The target was N-acylglucosamine-6-phosphate 2-epimerase from an unclassified Ferrovum.

Target sequence: MLVSTFMVGIHHLNDAKLARQHGAQLIEAIHPTDSQSCMSLSELRLITKEFEDVCPVGAFCGEIPLESARWIEAIETLSAAAVDIIMLPIRPPGNLVSVLADTSHLTDLYPTCAVINPDHLPTELSMETLIAAIGGCHWMGICIELDHTLNEAELRALQGWIELIHESDLMAGLSVKQRDEELNTLEADFIRLPLAQLIS

Starting nanobody, numbered sequentially along the chain: EVQLVESGGGLVQPGGSLRLSCVGSGRFKYAYYTGWYRQAPGQEPEFLARIRGIRTIRYADSVKGRFTISRDLAKSTVYLQMDYLKPEDTAVYYCNARGFFSSDEAWGQGTQVTVSS

Predicted starting complex, target first:
Amino acid sequence: MLVSTFMVGIHHLNDAKLARQHGAQLIEAIHPTDSQSCMSLSELRLITKEFEDVCPVGAFCGEIPLESARWIEAIETLSAAAVDIIMLPIRPPGNLVSVLADTSHLTDLYPTCAVINPDHLPTELSMETLIAAIGGCHWMGICIELDHTLNEAELRALQGWIELIHESDLMAGLSVKQRDEELNTLEADFIRLPLAQLIS
Amino acid sequence: EVQLVESGGGLVQPGGSLRLSCVGSGRFKYAYYTGWYRQAPGQEPEFLARIRGIRTIRYADSVKGRFTISRDLAKSTVYLQMDYLKPEDTAVYYCNARGFFSSDEAWGQGTQVTVSS
């Protein structure tokens, strides 16, 4: 039986403490009400200070359009708070090549995972092409969002994508809304889930 | 599998410098923390320095001001720059790391540093 590594989404310091009590190996700070913002610098600093030498603290950058300069500002906030991992959503179709080039100086300095969703890709862009494009840059990993329970064919496709991510020397994460033990048979490096799914 | 590889050890005169490297692979390519320890014969291992992320650094008092830890994320490498070396710094130097997605620590096999005339 494989034991999954959990990265648990939290909104406040007390959530992070609860997640740790229930076995979260990593915590991910997410703005409590505004999906387009990262958590505030002051709250992030409370969390990173509390968990210094306890566990890694990641943070979600926010659902910021790829062409907007605001993701750069979000990354600077996360850096200033000493967040250990930046979770950055990549939402094609923006100008993917230009955006990846613009992030390279920060991803060379700070561990960053791309968050991508197969269900939201434009029809002309495959997951394989997107993985290859990200793998040509200096990213820590790719986290794949799963919006539904997968059938067998979808699980095989997912395993193929995990293999491609690993062949690009990247870490592979799976982001779920509900705990799904069938994902434990895959060779992902971590499972990203909401706090409610860890404590249930 | 080889997870951490140290290099850069050797023989150096008192007052000299060496730069040690620790290269991580696999789950330790992006370490949550990387630290340096040393062990002289017949002694307990001594903590020297640790880096978490790109800016959270801690040094043992015995080496503060002489040793500098740094990280090159693109090369998955953590360095220990050792300046003003003394005969007392003679030891086997080890790096140790914990990955972001694993609770397990890994240790390198060590690199010998010898400071003598």

All structures and binding effects were computed rather than measured, and may be mistaken.

## Design 1

The replacements Y32R, R52D and F101T were predicted to weaken binding greatly, and the starting nanobody remained the parent sequence. No reliable complex was obtained. In the parent, binder Y32 (CDR1) lay against target C55, P56 and D84, binder R52 (CDR2) formed a salt bridge with target D84, and binder F101 (CDR3) contacted the target's hydrophobic L26, I85, M140, M171 and F190. Placing a negative charge near D84 and removing two aromatic rings could each have contributed.

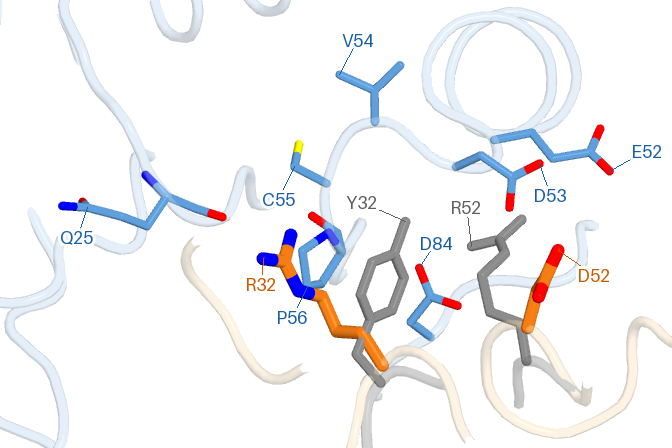
Y32R and R52D, overlaid on the parent's pose near target E52, C55, P56 and D84, with old side chains gray, new ones orange and target residues blue. These views use one predicted model apiece and draw its polar contacts as dashes; the text counts only contacts that most of the models share.

## Design 2

I54M with F101Y was predicted to be highly damaging and was not kept. Binder I54 (CDR2) had rested against target Y110. Tyrosine preserved the ring at binder position 101 but added a hydroxyl, which may be costly to bury among nonpolar side chains. The model could not place this binder with confidence, and the two effects could not be separated.

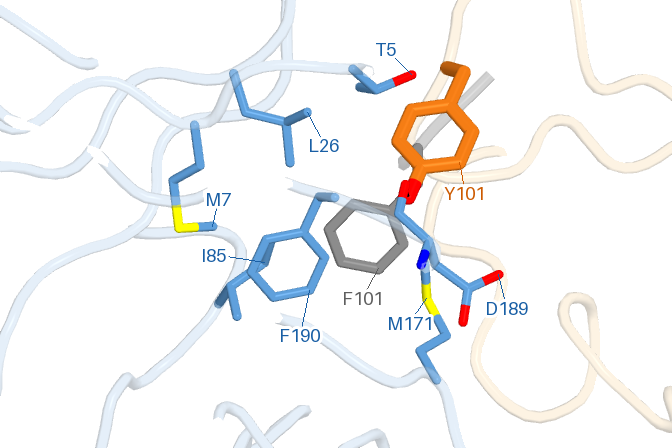
F101Y beside target L26, I85, M171 and F190.

## Design 3

With Y32L, F100Y and F101A, the modelled interface deteriorated sharply, so the parent sequence stood. Binder F100 (CDR3) had covered target P56, D84, I85 and M140, next to the surfaces occupied by binder Y32 and F101. No dependable pose emerged, but alanine at 101 and leucine at 32 plausibly left too little side chain to cover this largely hydrophobic region.

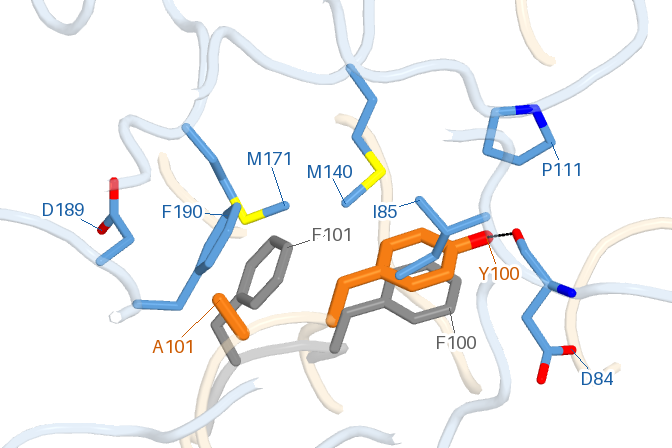
F100Y and F101A with target D84, I85, M140, M171 and F190.

## Design 4

R98G and F100L, both in CDR3, were predicted to be tolerated, with no gain to displace the parent sequence. Binder position 98 made no lasting target contact as either arginine or glycine. Leucine at 100 still reached target P56, I85 and M140, losing only D84. An aliphatic side chain therefore appeared able to do much of the ring's work here.

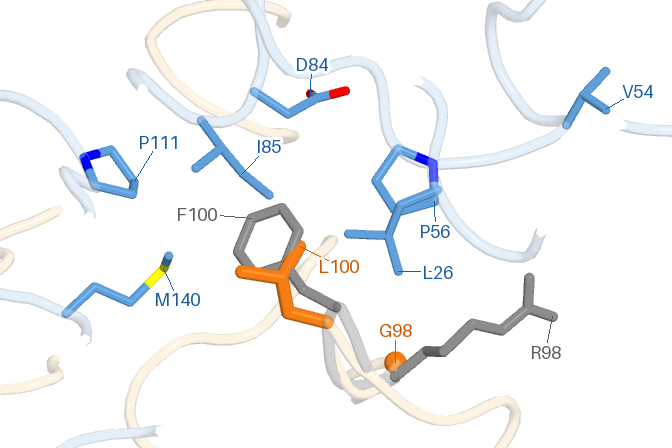
F100L and R98G near target P56, D84, I85 and M140.

## Design 5

Y30H, R52K and R55D left predicted binding essentially unchanged and were not adopted. Histidine at binder position 30 (CDR1) kept tyrosine's contact with target M140 and added W139. Lysine at 52 preserved the salt bridge to target D84, as its positive charge would suggest. Aspartate at 55 (CDR2) lost arginine's hydrogen bond to the backbone of target S79, while binder I54 gained contacts with target V83 and D84. These differences were either minor or offset one another.

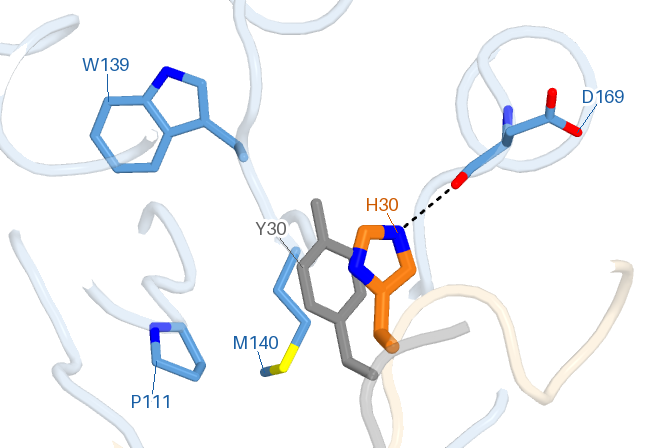
Y30H beside target W139, M140 and D169.

## Design 6

Combining Y32R with F101Y was predicted to impair binding severely, and the parent sequence was retained. The binder's position on the target was uncertain. Arginine removed the ring that had lain on target C55 and P56, and tyrosine again brought a polar group to the site around target L26, M171 and F190. Each replacement had already appeared in a design that fared as poorly, so either or both could have been responsible.

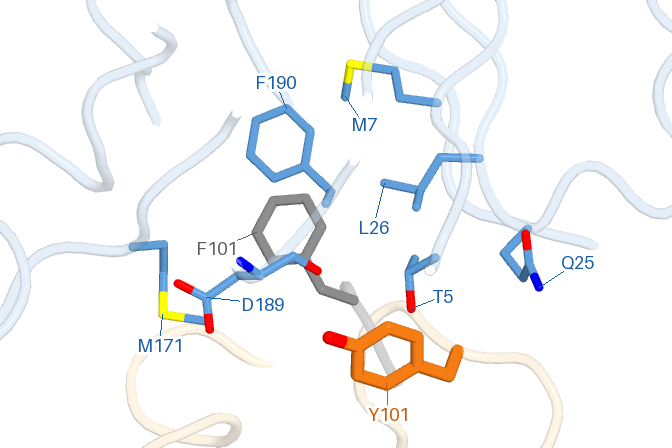
F101Y, overlaid on the parent's pose among target M7, L26, M171 and F190.

## Design 7

Y30S, Y32W and F100K were together predicted to be very harmful and were discarded. No trustworthy pose was available to explain why. Serine removed the binder ring that had touched target M140, and tryptophan enlarged the one beside target C55 and P56. Lysine put a charge where phenylalanine and leucine had both met target P56, I85 and M140, which made it a reasonable suspect.

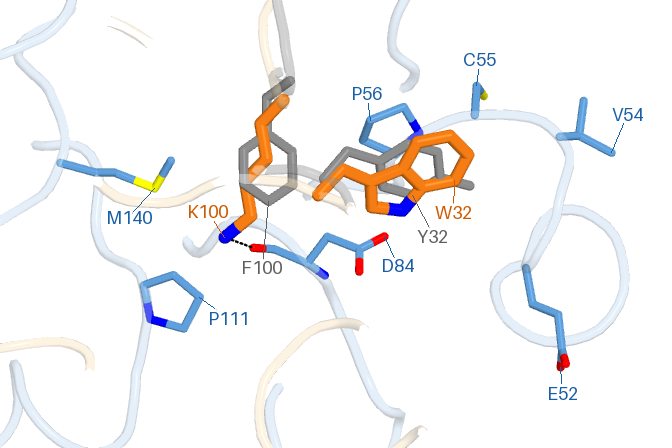
Y32W and F100K near target C55, P56, D84 and M140.

## Design 8

For Y30F, R52K and F101Y, the prediction was much weaker binding, and the parent sequence stayed in place. All three replacements were chemically conservative, yet the complex could not be modelled reliably. R52K had been tolerated in design 5, whereas all three designs containing F101Y had fared very poorly. This pointed to the hydroxyl at binder position 101, although it was never tested alone.

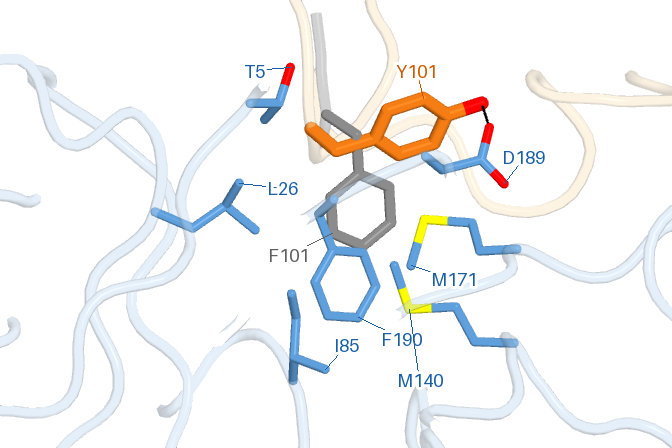
F101Y with target L26, I85, M140, M171 and F190.

## Design 9

Y32W, R58K and F100Y were predicted to strengthen binding, and this design became the parent sequence. Binder W32 spread across target V54, C55, P56 and D84, adding V54 but losing tyrosine's hydrogen bond to the C55 backbone. Binder Y100 kept phenylalanine's contacts, reached target P111 and hydrogen-bonded to the backbone of target D84, so this hydroxyl had a partner. Position 58 (CDR2) made no persistent contact before or after. Binder R52 and R55 also gained hydrogen bonds to target E52 and S79, respectively.

The larger aromatic side chains probably accounted for the gain. Their success here suggested that the companion replacements had been the problem in designs 3 and 7.

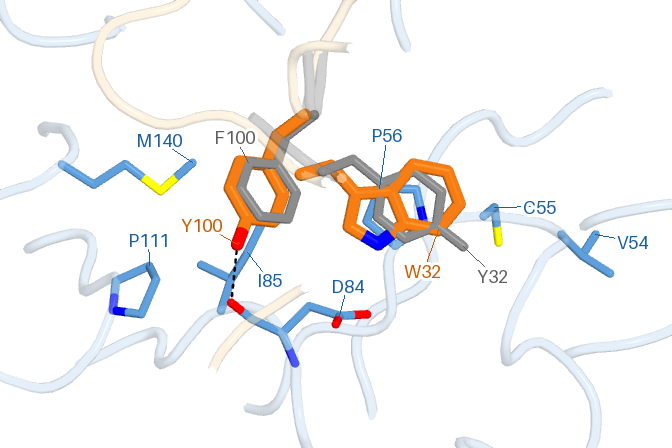
F100Y and Y32W against target V54, C55, P56, D84 and P111.

## Design 10

The modelled interface deteriorated greatly with Y30L, R55H and Y100D, none of which was carried forward. In the parent, binder Y30 hydrogen-bonded to the backbone of target H138 and W139, and binder R55 to target S79. The new contacts could not be established. Aspartate at 100 would bring a negative charge to hydrophobic residues and to target D84; together with the lysine in design 7, it suggested that this site disfavors charge of either sign.

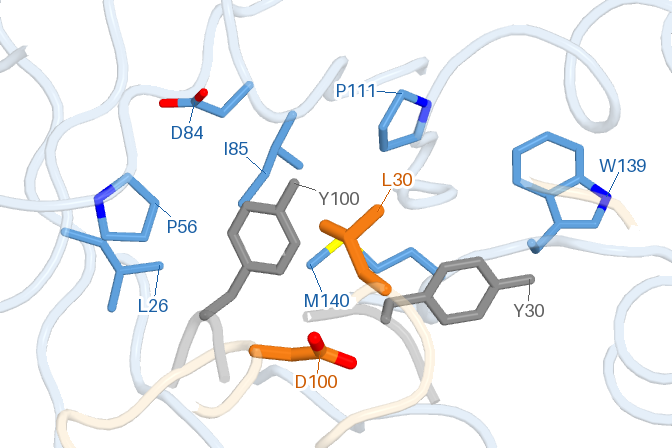
Y100D and Y30L near target P56, D84, I85, W139 and M140.

## Design 11

F28M, R52K and G99F were predicted to be advantageous and were incorporated into the parent sequence. Binder K52 formed salt bridges with both target D53 and D84, whereas arginine had bridged only to D84 and otherwise engaged E52. Neither position 28 (CDR1) nor 99 (CDR3) held a stable target contact before or after.

The binder also shifted on the target. Its K29 gained a hydrogen bond to the backbone of target W139, and its Y30 to the backbones of target D169 and L170, while Y30 lost its packing against W139 and framework L73 left target L109 and Y110. Since R52K had appeared in a neutral design, the benefit may have come from this wider rearrangement.

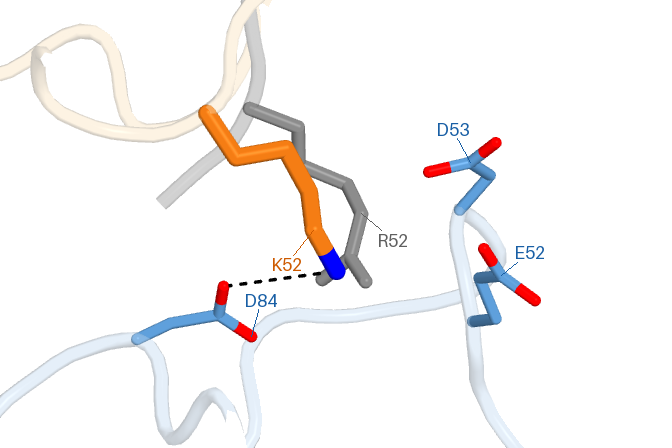
R52K beside target E52, D53 and D84.

## Design 12

W32M and Y33A, adjacent in CDR1, were predicted to be strongly damaging and were dropped. Binder W32 had spanned target D53 through P56 as well as D84, but methionine touched only P56. Alanine lost the contact of binder Y33 with target D53. Binder K29 also lost its hydrogen bonds and its salt bridge to target D169, suggesting that the two rings helped seat the whole loop.

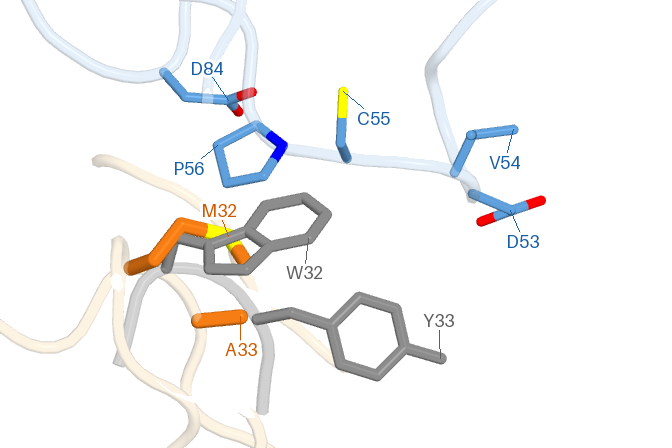
W32M and Y33A with target D53, V54, C55, P56 and D84.

## Design 13

T56I with Y100F was predicted to be harmless but no better, leaving the parent sequence unchanged. Isoleucine at binder position 56 (CDR2) settled against target A82, which threonine had only grazed. Phenylalanine at 100 gave up the hydrogen bond to the backbone of target D84 but added contacts with L26 and M171. The hydroxyl thus seemed dispensable, perhaps because extra nonpolar contact compensated.

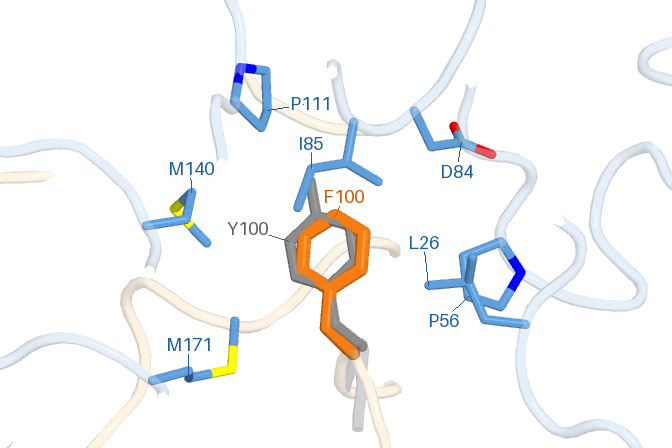
Y100F among target L26, P56, D84, I85, M140 and M171.

## Design 14

R50H and K52Y, both in CDR2, were predicted to weaken binding substantially and were not retained. Binder R50 had formed salt bridges with target E52 and D53, and binder K52 with target D53 and D84. Histidine scarcely reached D53, and tyrosine offered only packing and a hydrogen bond to E52. Removing two positive charges from this acidic patch was the likely cause.

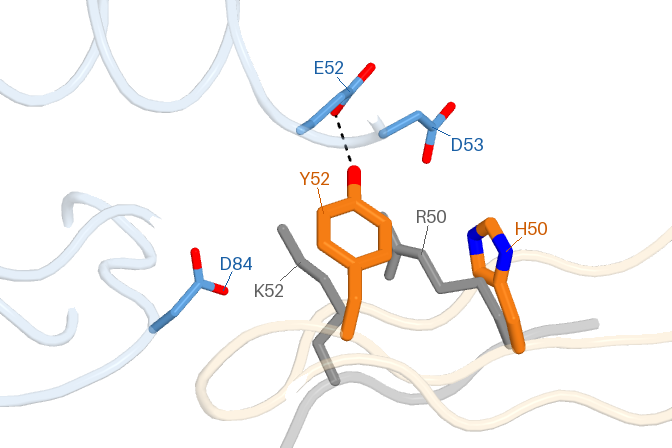
K52Y and R50H facing target E52, D53 and D84.

## Design 15

The pair K29I and R55Y was predicted to impair binding, so the parent sequence was kept. Binder K29 had hydrogen-bonded to the backbones of target W139 and D169 and formed a salt bridge with D169; isoleucine, lacking an amino group, maintained no contact. Tyrosine at 55 lost the hydrogen bond to target S79 and merely brushed L109. Because design 5 had tolerated the loss of R55, position 29 seemed the more probable cause.

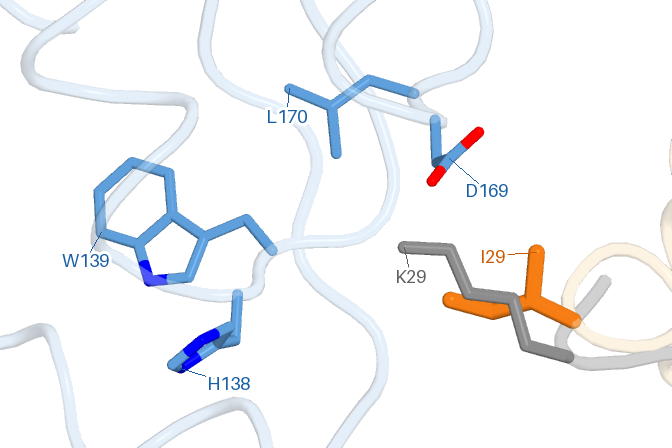
K29I near target H138, W139, D169 and L170.

## Design 16

With G53S and S102W, the modelled interface improved, giving a new parent sequence. Neither binder position had previously held a stable contact. W102 (CDR3) lay against target M171, and its backbone hydrogen-bonded to target Q25. S53 (CDR2) only skimmed target D84 and P111, although neighboring binder I54 gained contacts with target A82 and D84.

Binder K29 gained target M140 but lost its packing and salt bridge with D169, and binder Y30 lost its bond to target L170. Broader coverage of the hydrophobic surface may have outweighed these losses, though neither replacement was tested separately.

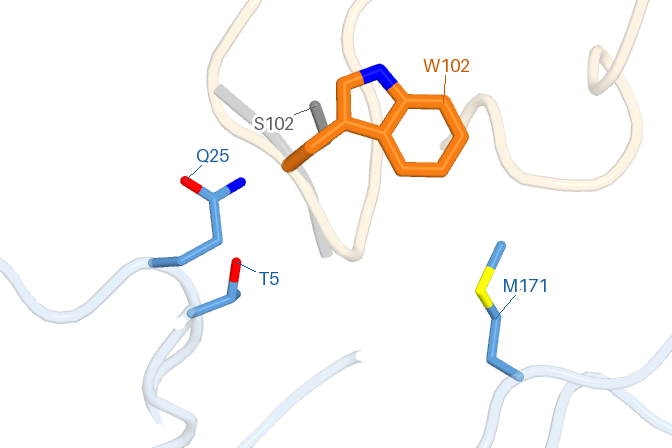
S102W beside target T5, Q25 and M171.

## Design 17

K29Q, K58N and F99Y were predicted to be very harmful, and the parent sequence was unaltered. Glutamine at binder position 29 lost lysine's hydrogen bonds to the backbones of target W139 and D169. Binder K58 had by now formed a salt bridge with target D53, which neutral asparagine could not make. Tyrosine at 99 lost the bond between the binder backbone and target Q25, suggesting that CDR3 had moved. New hydrogen bonds from binder W32 and R98 evidently did not compensate.

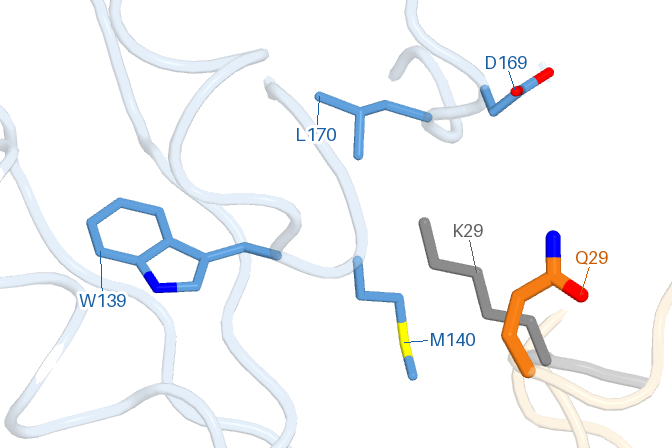
K29Q with target W139, M140, D169 and L170.

## Design 18

W32F, I54M and F101W were predicted to weaken binding and were not adopted. Phenylalanine at binder position 32 retained target C55 and P56 but lost D53, V54 and D84. Methionine at 54 exchanged target A82 for I86. Tryptophan at 101 kept the backbone hydrogen bond to target T5 and the contacts with L26, M171 and F190, and added M7 and I85. The smaller ring at 32 was the most evident loss, although more contacts at 101 need not have meant a better fit.

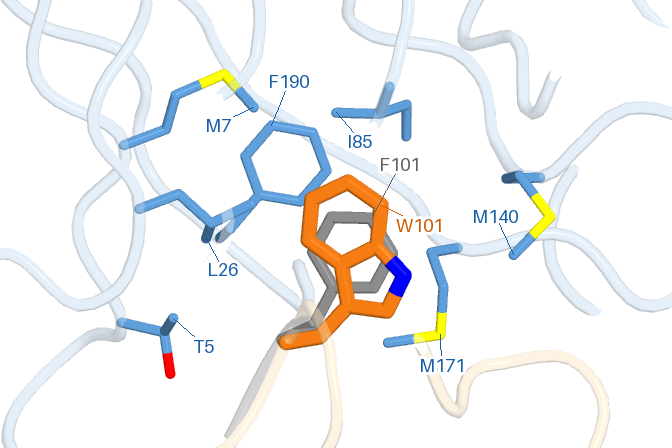
F101W among target M7, L26, I85, M171 and F190.

## Final design and target preferences

Design 16 was the best overall. It carried F28M, Y32W, R52K, G53S, R58K, G99F, F100Y and S102W, had a confidently modelled interface, and was predicted to bind far better than the starting nanobody.

Final sequence: EVQLVESGGGLVQPGGSLRLSCVGSGRMKYAWYTGWYRQAPGQEPEFLARIKSIRTIKYADSVKGRFTISRDLAKSTVYLQMDYLKPEDTAVYYCNARFYFWSDEAWGQGTQVTVSS

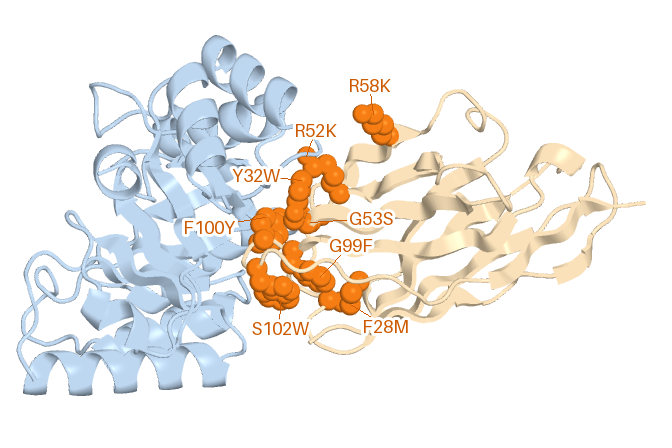
The final complex, with the target pale blue, the binder pale orange and side chains that differ from the start as orange spheres.

The predictions favored aromatic CDR3 side chains over the target's hydrophobic surface. At binder position 101 they favored phenylalanine, facing target L26, M171 and F190, with W102 alongside on M171. Position 100, over target P56, I85 and M140, accepted tyrosine, phenylalanine or leucine. The CDR3 backbone supplied hydrogen bonds to target T5 and Q25.

In CDR1, the models favored a broad tryptophan at 32 across target D53 to P56, Y33 beside it, and lysine at 29 to bond with the backbones of target W139 and D169. In CDR2, they favored positive charges at 50, 52 and 58 for the patch formed by target E52, D53 and D84, with I54 on the adjoining A82, V83, Y110 and P111.

Although every replacement was tested in combination, the predictions argued against small or hydroxyl-bearing residues at binder position 101, charge at 100, a smaller side chain than tryptophan at 32, and removal of the positive charges at 29, 50, 52 and 58.